# An antibody Fv against a DUF6922 domain-containing protein

The target is a DUF6922 domain-containing protein from Capnocytophaga canis.

Target sequence: MNKDYQIVDFFPNWMFWEYDVSKLSFKEDKKLIIERVLNHSTLENLPQNIAILERLYNKKYITKVAVNSKSIYGNENIEFIALRYNVSPKKFYRYINQFYE

Starting Fv, numbered sequentially along each chain: VH: EVQLQESGPSLVKPSQTLSLTCSVTGDSDTDGMSSWIRKFPGNKLEYMGYIWFGIPLGYHPSLKSRISITRDTSKNQYYLQLNSVTTEDTATYYCARDNFEYWGQGTSVTVSS VL: DIVLTQSPATLSVTPGDSVSLSCRASQSVDNYLHWYQQKSHESPRLLIKYATTLMSGIPSRFSGSGSGTDFTLSINSVETEDFGMYFCQQTDDLTKTFGGGTKLEIK

The two are predicted to dock like this:
Amino acid sequence: MNKDYQIVDFFPNWMFWEYDVSKLSFKEDKKLIIERVLNHSTLENLPQNIAILERLYNKKYITKVAVNSKSIYGNENIEFIALRYNVSPKKFYRYINQFYE
Amino acid sequence: EVQLQESGPSLVKPSQTLSLTCSVTGDSDTDGMSSWIRKFPGNKLEYMGYIWFGIPLGYHPSLKSRISITRDTSKNQYYLQLNSVTTEDTATYYCARDNFEYWGQGTSVTVSS
Amino acid sequence: DIVLTQSPATLSVTPGDSVSLSCRASQSVDNYLHWYQQKSHESPRLLIKYATTLMSGIPSRFSGSGSGTDFTLSINSVETEDFGMYFCQQTDDLTKTFGGGTKLEIK
């Protein structure tokens, strides 16, 4: 990684709105960063944002965070992430199953 | 020392594609953040976008349909393409590295018939 | 979009004067505000990053202050080489907007 990058160089500050982003770090706050990016990306931007995350973090770790998170919403985002990492969308906590109407 | 140099045509006709090259010397890190910025007549600067590890980021919304930023790591070069130019794209174009710490000298581009 | 408004548009001074240049953001940009100098026929030069951090090789007569929406670049005892354009830029979001600039000119 090039030495002086900030989180806001890659992801907009509003994804982390309740935090002081200048006090977050890529190393110490990676779970938070992954969750916020996966949750707040539009479907249009999600592929590029996942590509950024995969340059920052290990794919297995991203998968672990994604599947274990209670903070990732939206079936469309979940289905994309599930397909990317070859897991069932039903393993995601916030996946809405149409069969339980 | 990191040095940047822009190259490309100084005159482009309306509706054509503007293609510029940024050549980087003095830095073995070919994956550093590389940006394109332009300065219009009247001294207004516009950030255009950047690329990192081959991933284009942050394209200016007004340019999003017309802009492409790419790289060639074997040549340590970065490229700007701007499609369908108009006279309003007349500007001096700069490349910059590492969060705008290193800048090229700029290249003047006129869009005119 | 985040708009940066710089004032004054032009500032005429005599070498030795001390000056302050203003940049106001339309919404908070925290400390993600940077200052550049551009002299005639030169490329922009980063002076200050993150509102207050002076870049290596920039004279100590330059300083930055502010956070949130109101930012100031100060030049203590202007020298003849300081005349030119000064721009602020935000990096709080990916649009990375520049301000309209302040021209510092000799009186």

All structures, and all judgments of whether binding rose, fell or held, were computed rather than measured.

## CDR-L3 and its surroundings

The first design changed D to E at VH position 29 and, in VL, Y to L at position 50, T to I at 91 and K to Q at 96. It was computed to bind more weakly than the starting Fv. VL Y50 had packed on target Q6, while the other three residues had made little or no contact. Losing the ring may have mattered, but no reliable pose emerged to test that idea.

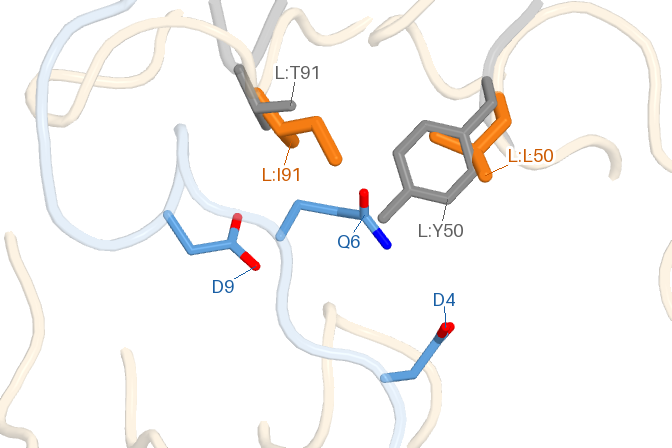
VL Y to L at 50 and T to I at 91, laid onto the earlier pose near target D4, Q6 and D9, with old side chains gray, new ones orange and target residues blue. Only one of the repeated predictions is pictured each time, with dashes for its possible hydrogen bonds; the text goes by what most predictions agree on, which may be fewer bonds.

The next design changed L to R at VL position 94 and K to R at VL position 96. Set against the starting Fv, its predicted binding was superior. VL L94 had packed on target F10, whereas arginine hydrogen-bonded to that residue's backbone and to target N49. VL K96 had only grazed target V8 and D9, but its replacement formed a salt bridge with D9. Arginine's reach and multiple hydrogen-bond donors probably suited these polar partners. Both edits were carried forward.

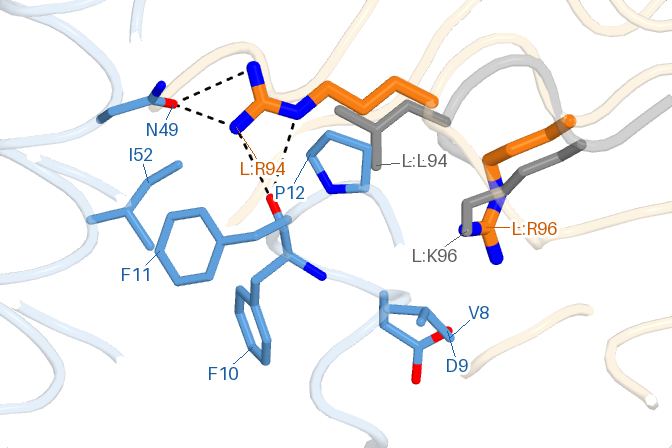
VL L to R at 94 and K to R at 96, with target D9, F10 and N49.

## The VH loops around target F10 and R55

Four edits followed: G to S at VH position 32, M to N at VH 33, F to Y at VH 53 and R to E at VL 94. Predicted recognition of the target was far poorer than in the best design so far, and the complex could not be placed with confidence. VH M33 had packed on target Y5, D9 and F10, a surface the short, polar asparagine would struggle to cover. Glutamate at VL 94 also could not donate arginine's hydrogen bonds. Either loss might have contributed.

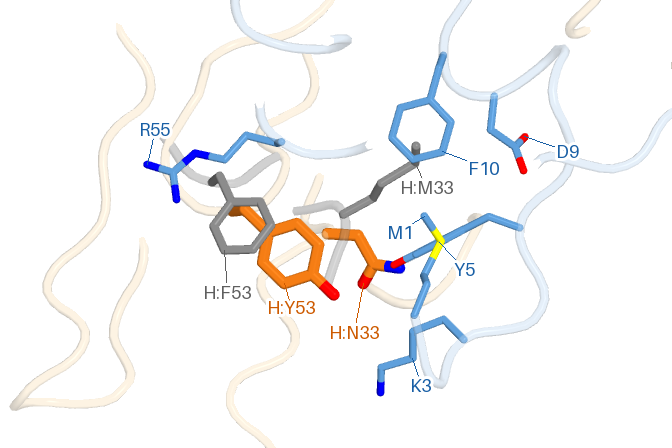
VH F to Y at 53 and M to N at 33, laid onto the earlier pose with target Y5, D9, F10 and R55.

Another design combined W to T at VH position 52, F to Y at VH 53, I to F at VH 55 and R to I at VL 96. Its interface was predicted to be far worse than that of the best design so far. VH W52 had covered target F10, I52, R55 and L56, and VH I55 had rested on target A51 and I52. The edits reshaped this largely nonpolar contact while removing the charge paired with target D9. Without a trustworthy pose, the effects could not be separated.

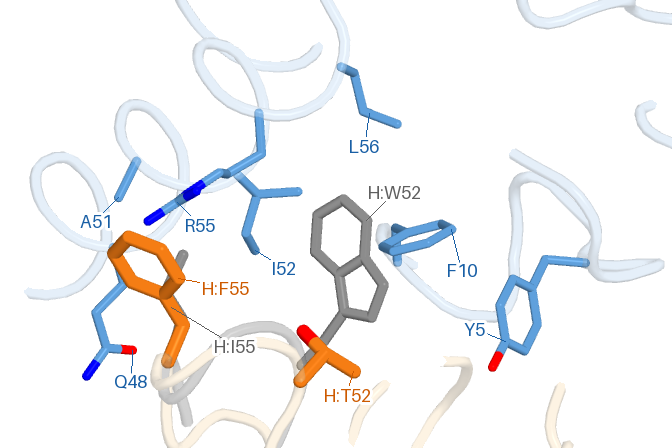
VH W to T at 52 and I to F at 55, laid onto the earlier pose with target F10, A51, I52, R55 and L56.

## CDR-H3 and the target's N-terminal segment

Carrying D to R at VH position 98 alone, the binder was expected to interact far more weakly than the best design so far. The aspartate had formed a salt bridge with target K3 and a hydrogen bond with target Y5. The variant's pose was uncertain, but a bulky positive group facing a lysine would plausibly replace attraction with repulsion.

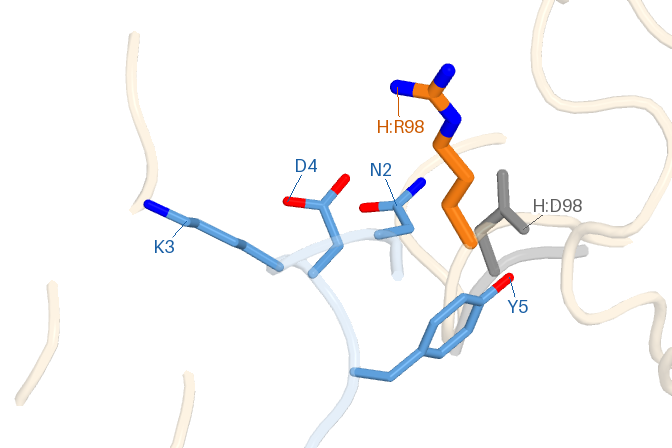
VH D to R at 98, with target K3 and Y5.

For the single edit N to D at VH position 99, the computation gave far weaker binding and no dependable pose. The asparagine had hydrogen-bonded to target D9. Aspartate has nearly the same shape but lacks the amide donor, and it would probably have set one negative charge against another.

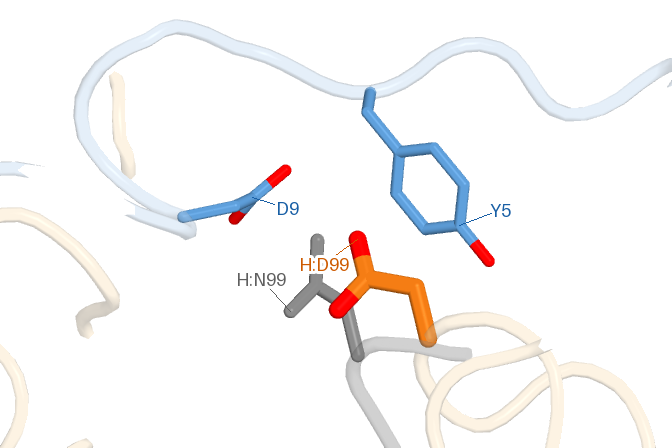
VH N to D at 99, with target Y5 and D9.

The variant with D to G at VH position 98 and R to D at VL position 96 was predicted to be far inferior to the best design so far. Its binding geometry remained unresolved, but neither replacement could keep the earlier salt bridge. Glycine offered target K3 no side chain, and aspartate offered target D9 a like charge.

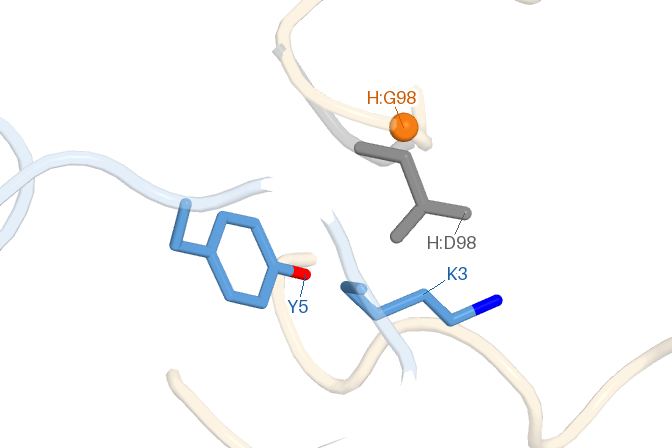
VH D to G at 98, laid onto the earlier pose with target K3 and Y5.

## CDR-H1, CDR-H2 and CDR-L1

With F to N at VH position 53 and D to T at VL position 30, modelled recognition was far poorer than in the best design so far. The phenylalanine had packed on target R55, and the aspartate had hydrogen-bonded to target N13. Asparagine offers little nonpolar surface to an arginine's long side chain, which may have counted, although no convincing pose was found and neither edit was tested alone.

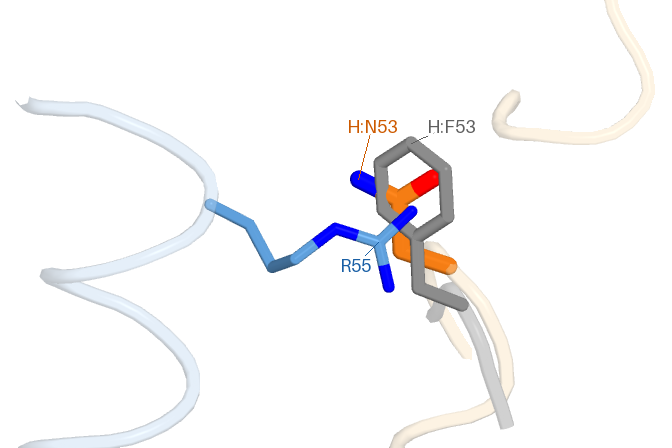
VH F to N at 53, with target R55.

Changing only M to V at VH position 33 gave a far worse predicted interface. Methionine had packed on target Y5, D9 and F10 while its backbone hydrogen-bonded to Y5. The variant could not be positioned reliably. Since valine is also hydrophobic, the site probably depended on methionine's length and flexibility as well.

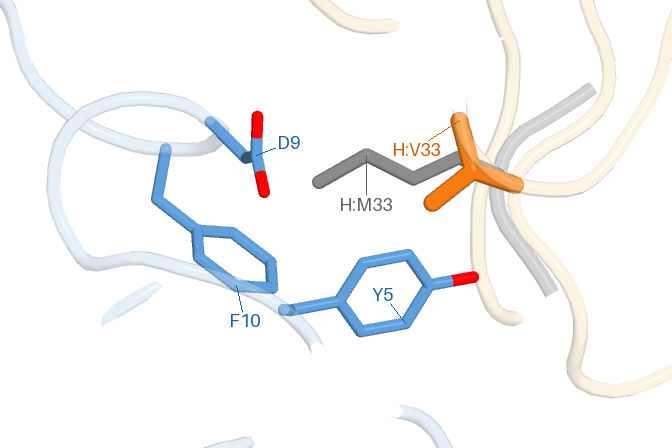
VH M to V at 33, laid onto the earlier pose with target Y5, D9 and F10.

The next design carried W to L at VH position 52, F to L at VH 53, Y to F at VL 32 and T to P at VL 95. Its computed interaction was far stronger than that of the best design so far. VH L52 packed on target Y5, D9 and F10, giving up the tryptophan's contacts with target I52, R55 and L56. VH L53 kept the packing on target R55 and added both a backbone hydrogen bond to it and contact with target F10. VL F32 extended its contacts from target V8 to Q6 and S22, while VL P95 made no steady contact.

Elsewhere, VH D31 gained a salt bridge with target R55, although VH K64 lost one with target E44 and VL D30 lost its bond to target N13. The smaller leucines may have let CDR-H2 settle more closely, but no edit could be credited individually. All four were retained.

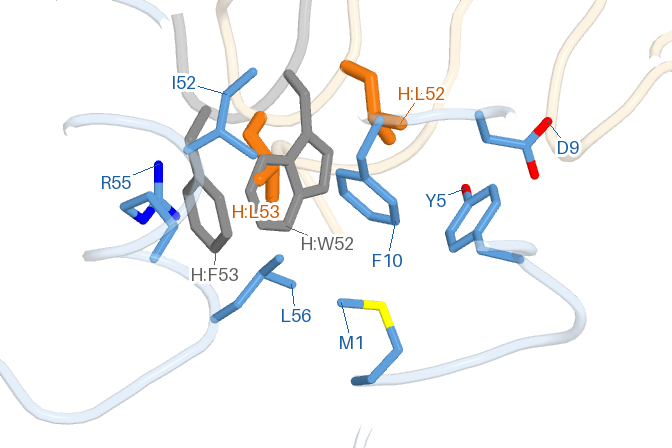
VH W to L at 52 and F to L at 53, with target Y5, D9, F10 and R55.

Weaker binding was computed for the following combination: L to Y at VH position 52, N to G at VH 99, D to E at VL 30 and F to P at VL 32. The tyrosine contacted target F10, I52 and R55, much as tryptophan had, and VH L53 lost its target F10 contact and its backbone hydrogen bond. Glycine gave up the asparagine's contacts, by then with target D4 and Y5. Proline hardly reached target Q6 and V8, and glutamate kept a negative charge near target D20. The loss was probably spread over several sites.

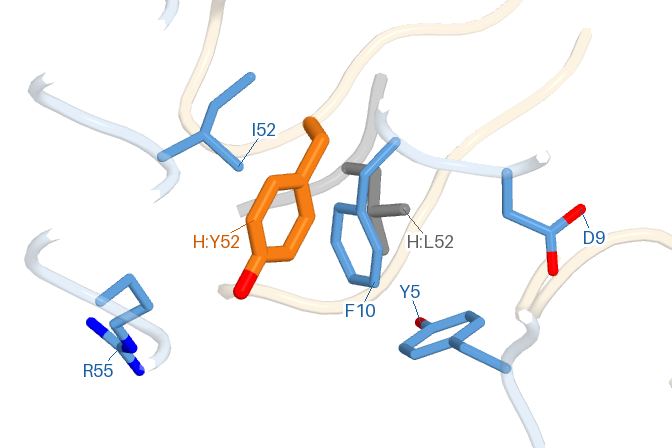
VH L to Y at 52, with target Y5, D9, F10, I52 and R55.

## The sites around target D9, N13 and R55

A design with Y to K at VH position 50 and D to R at VL position 92 was indistinguishable in predicted binding from the best design so far. Lysine preserved the hydrogen bond to the target D9 backbone but lost the ring's packing. Arginine packed on target N13 in place of aspartate's hydrogen bonds, and VL D93 took over hydrogen bonding there. Gains and losses may have cancelled, and the edits were not kept.

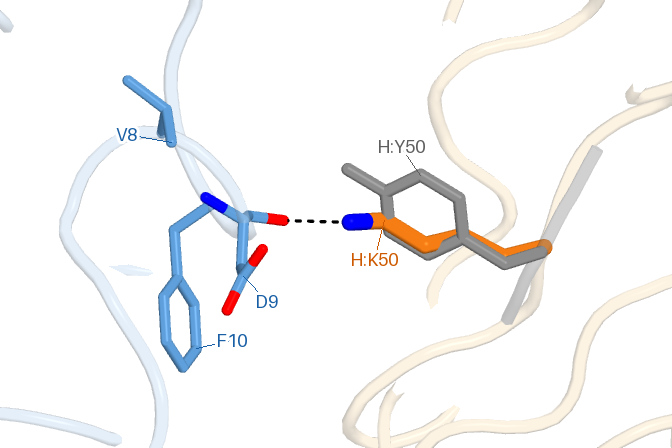
VH Y to K at 50, with target V8, D9 and F10.

Four VH edits came next: D to S at position 29, D to Q at 31, I to S at 55 and N to F at 99. Recognition was predicted to be far poorer than in the best design so far. Position 29 had no steady contact before or after. Glutamine lost the salt bridge with target R55, serine kept target Q48 and I52 but lost A51, and phenylalanine reproduced neither contact with target D4 and Y5. Together these losses offered a plausible explanation.

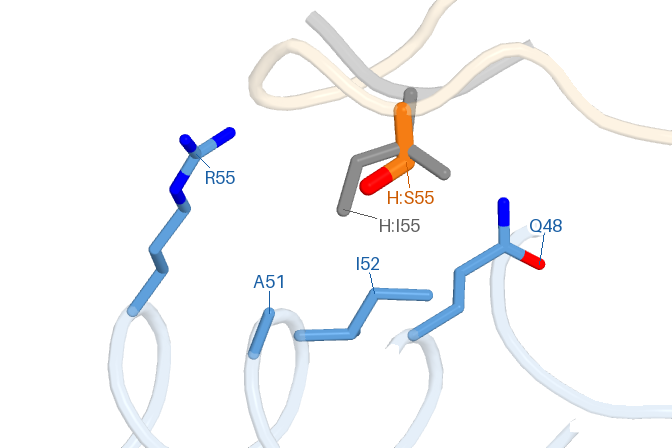
VH I to S at 55, with target Q48, A51, I52 and R55.

Another design changed L to P at VH position 52, L to Y at VH 53, D to N at VL 30 and D to S at VL 93. Its modelled interface was far worse than that of the best design so far, with no well-defined pose. Both leucines had packed on target F10, and VL D93 on target N13. Proline's rigid backbone beside a larger ring may have distorted CDR-H2.

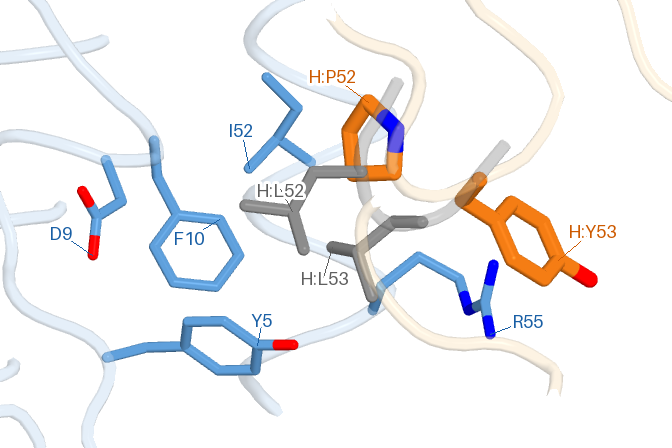
VH L to Y at 53 and L to P at 52, laid onto the earlier pose with target Y5, F10 and R55.

Carrying only D to L at VL position 92, the binder was expected to form a stronger interaction than the best design so far. Leucine traded hydrogen bonds with target N13 for packing, and VL D93 supplied a hydrogen bond instead. Arginine had produced the same arrangement without a net gain, though alongside a second edit. The inference was that position 92 could usefully pack on N13 while its neighbor met the polar need. This edit was carried forward.

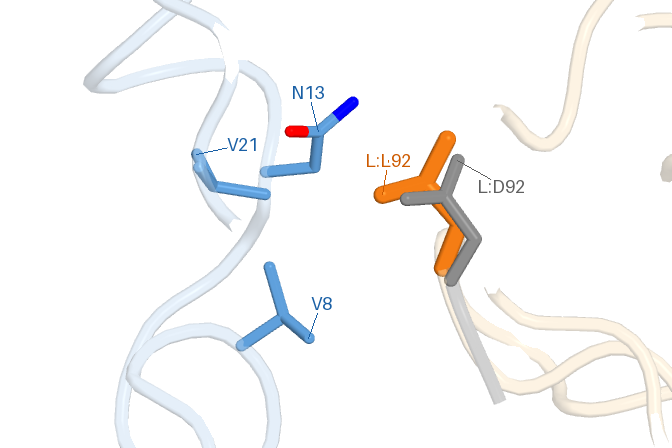
VL D to L at 92, with target V8, N13 and V21.

## Packing around target Y5, V8 and F10

Far weaker binding was computed for Y to H at VH position 50, L to R at VH 52, I to L at VH 55 and R to L at VL 94. No credible pose was obtained. Arginine brought a charge to where leucine had lain against the rings of target Y5 and F10, and the VL edit removed the side chain that hydrogen-bonded to the F10 backbone. Both were plausible costs.

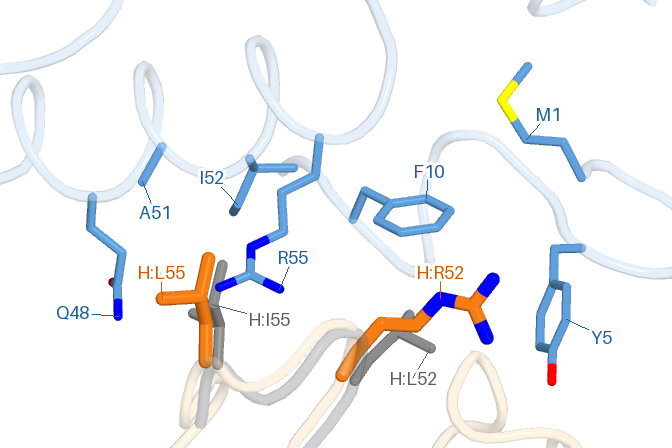
VH L to R at 52 and I to L at 55, with target Y5, F10, Q48, A51 and I52.

The variant with L to H at VH position 52 and F to I at VL position 32 was predicted to be far inferior to the best design so far. Histidine kept target Y5 and F10 but lost D9, as did the packing of VH Y50. Phenylalanine had spanned target Q6, V8, V21 and S22, whereas isoleucine reached only S22. A new salt bridge between VH D29 and target K3 apparently did not compensate.

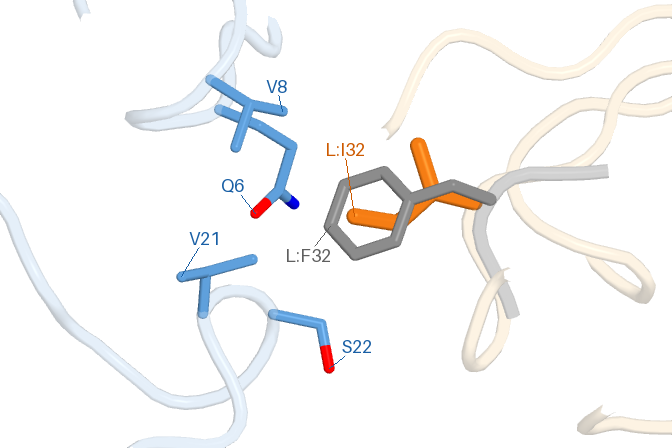
VL F to I at 32, with target Q6, V8, V21 and S22.

With M to K at VH position 33 and Y to R at VH position 50, predicted recognition was far poorer than in the best design so far. Lysine still packed on and hydrogen-bonded to target Y5, and arginine formed a salt bridge with target D9, but both lost their packing on D9. Since VL R96 already paired with that aspartate, two more positive charges may have crowded the site.

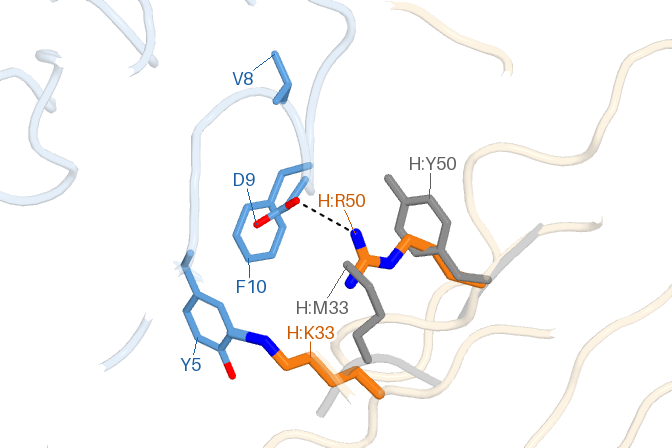
VH M to K at 33 and Y to R at 50, with target Y5, V8, D9 and F10.

## What the target wants from a binder

The best design overall carried VH L52 and L53 with VL F32, L92, R94, P95 and R96. It had a confidently modelled interface and was predicted to bind far better than the starting Fv.

Final Fv: VH: EVQLQESGPSLVKPSQTLSLTCSVTGDSDTDGMSSWIRKFPGNKLEYMGYILLGIPLGYHPSLKSRISITRDTSKNQYYLQLNSVTTEDTATYYCARDNFEYWGQGTSVTVSS VL: DIVLTQSPATLSVTPGDSVSLSCRASQSVDNFLHWYQQKSHESPRLLIKYATTLMSGIPSRFSGSGSGTDFTLSINSVETEDFGMYFCQQTLDRPRTFGGGTKLEIK

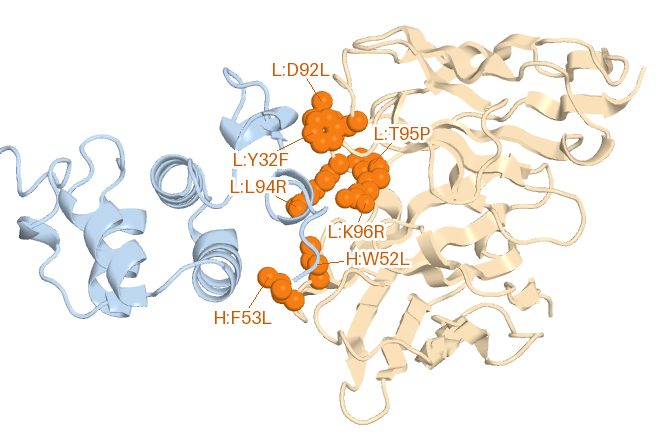
The final complex, with the target pale blue, the binder pale orange and side chains that differ from the start as orange spheres.

The predictions favored flexible, nonpolar side chains around target Y5 and F10: methionine at VH 33 and leucines at VH 52 and 53, with VH I55 against target A51 and I52. In VL, they favored an aromatic ring at 32 over target V8 and leucine at 92 against target N13, with D93 providing the hydrogen bond.

The preferred polar contacts were VL R96 with target D9, VL R94 with the target F10 backbone, VH Y50 with the target D9 backbone and VH D31 with target R55. Many of these preferences came from combined edits and were less certain than those isolated at VH 33, 98 and 99 and VL 92.

The predictions argued against shortening VH M33, reversing the charge of VH D98 or making VH N99 acidic. More tentatively, they disfavored replacing VH L52 with a ring or a polar group, removing the VL F32 ring, and gathering extra positive charge around target D9 at the expense of packing.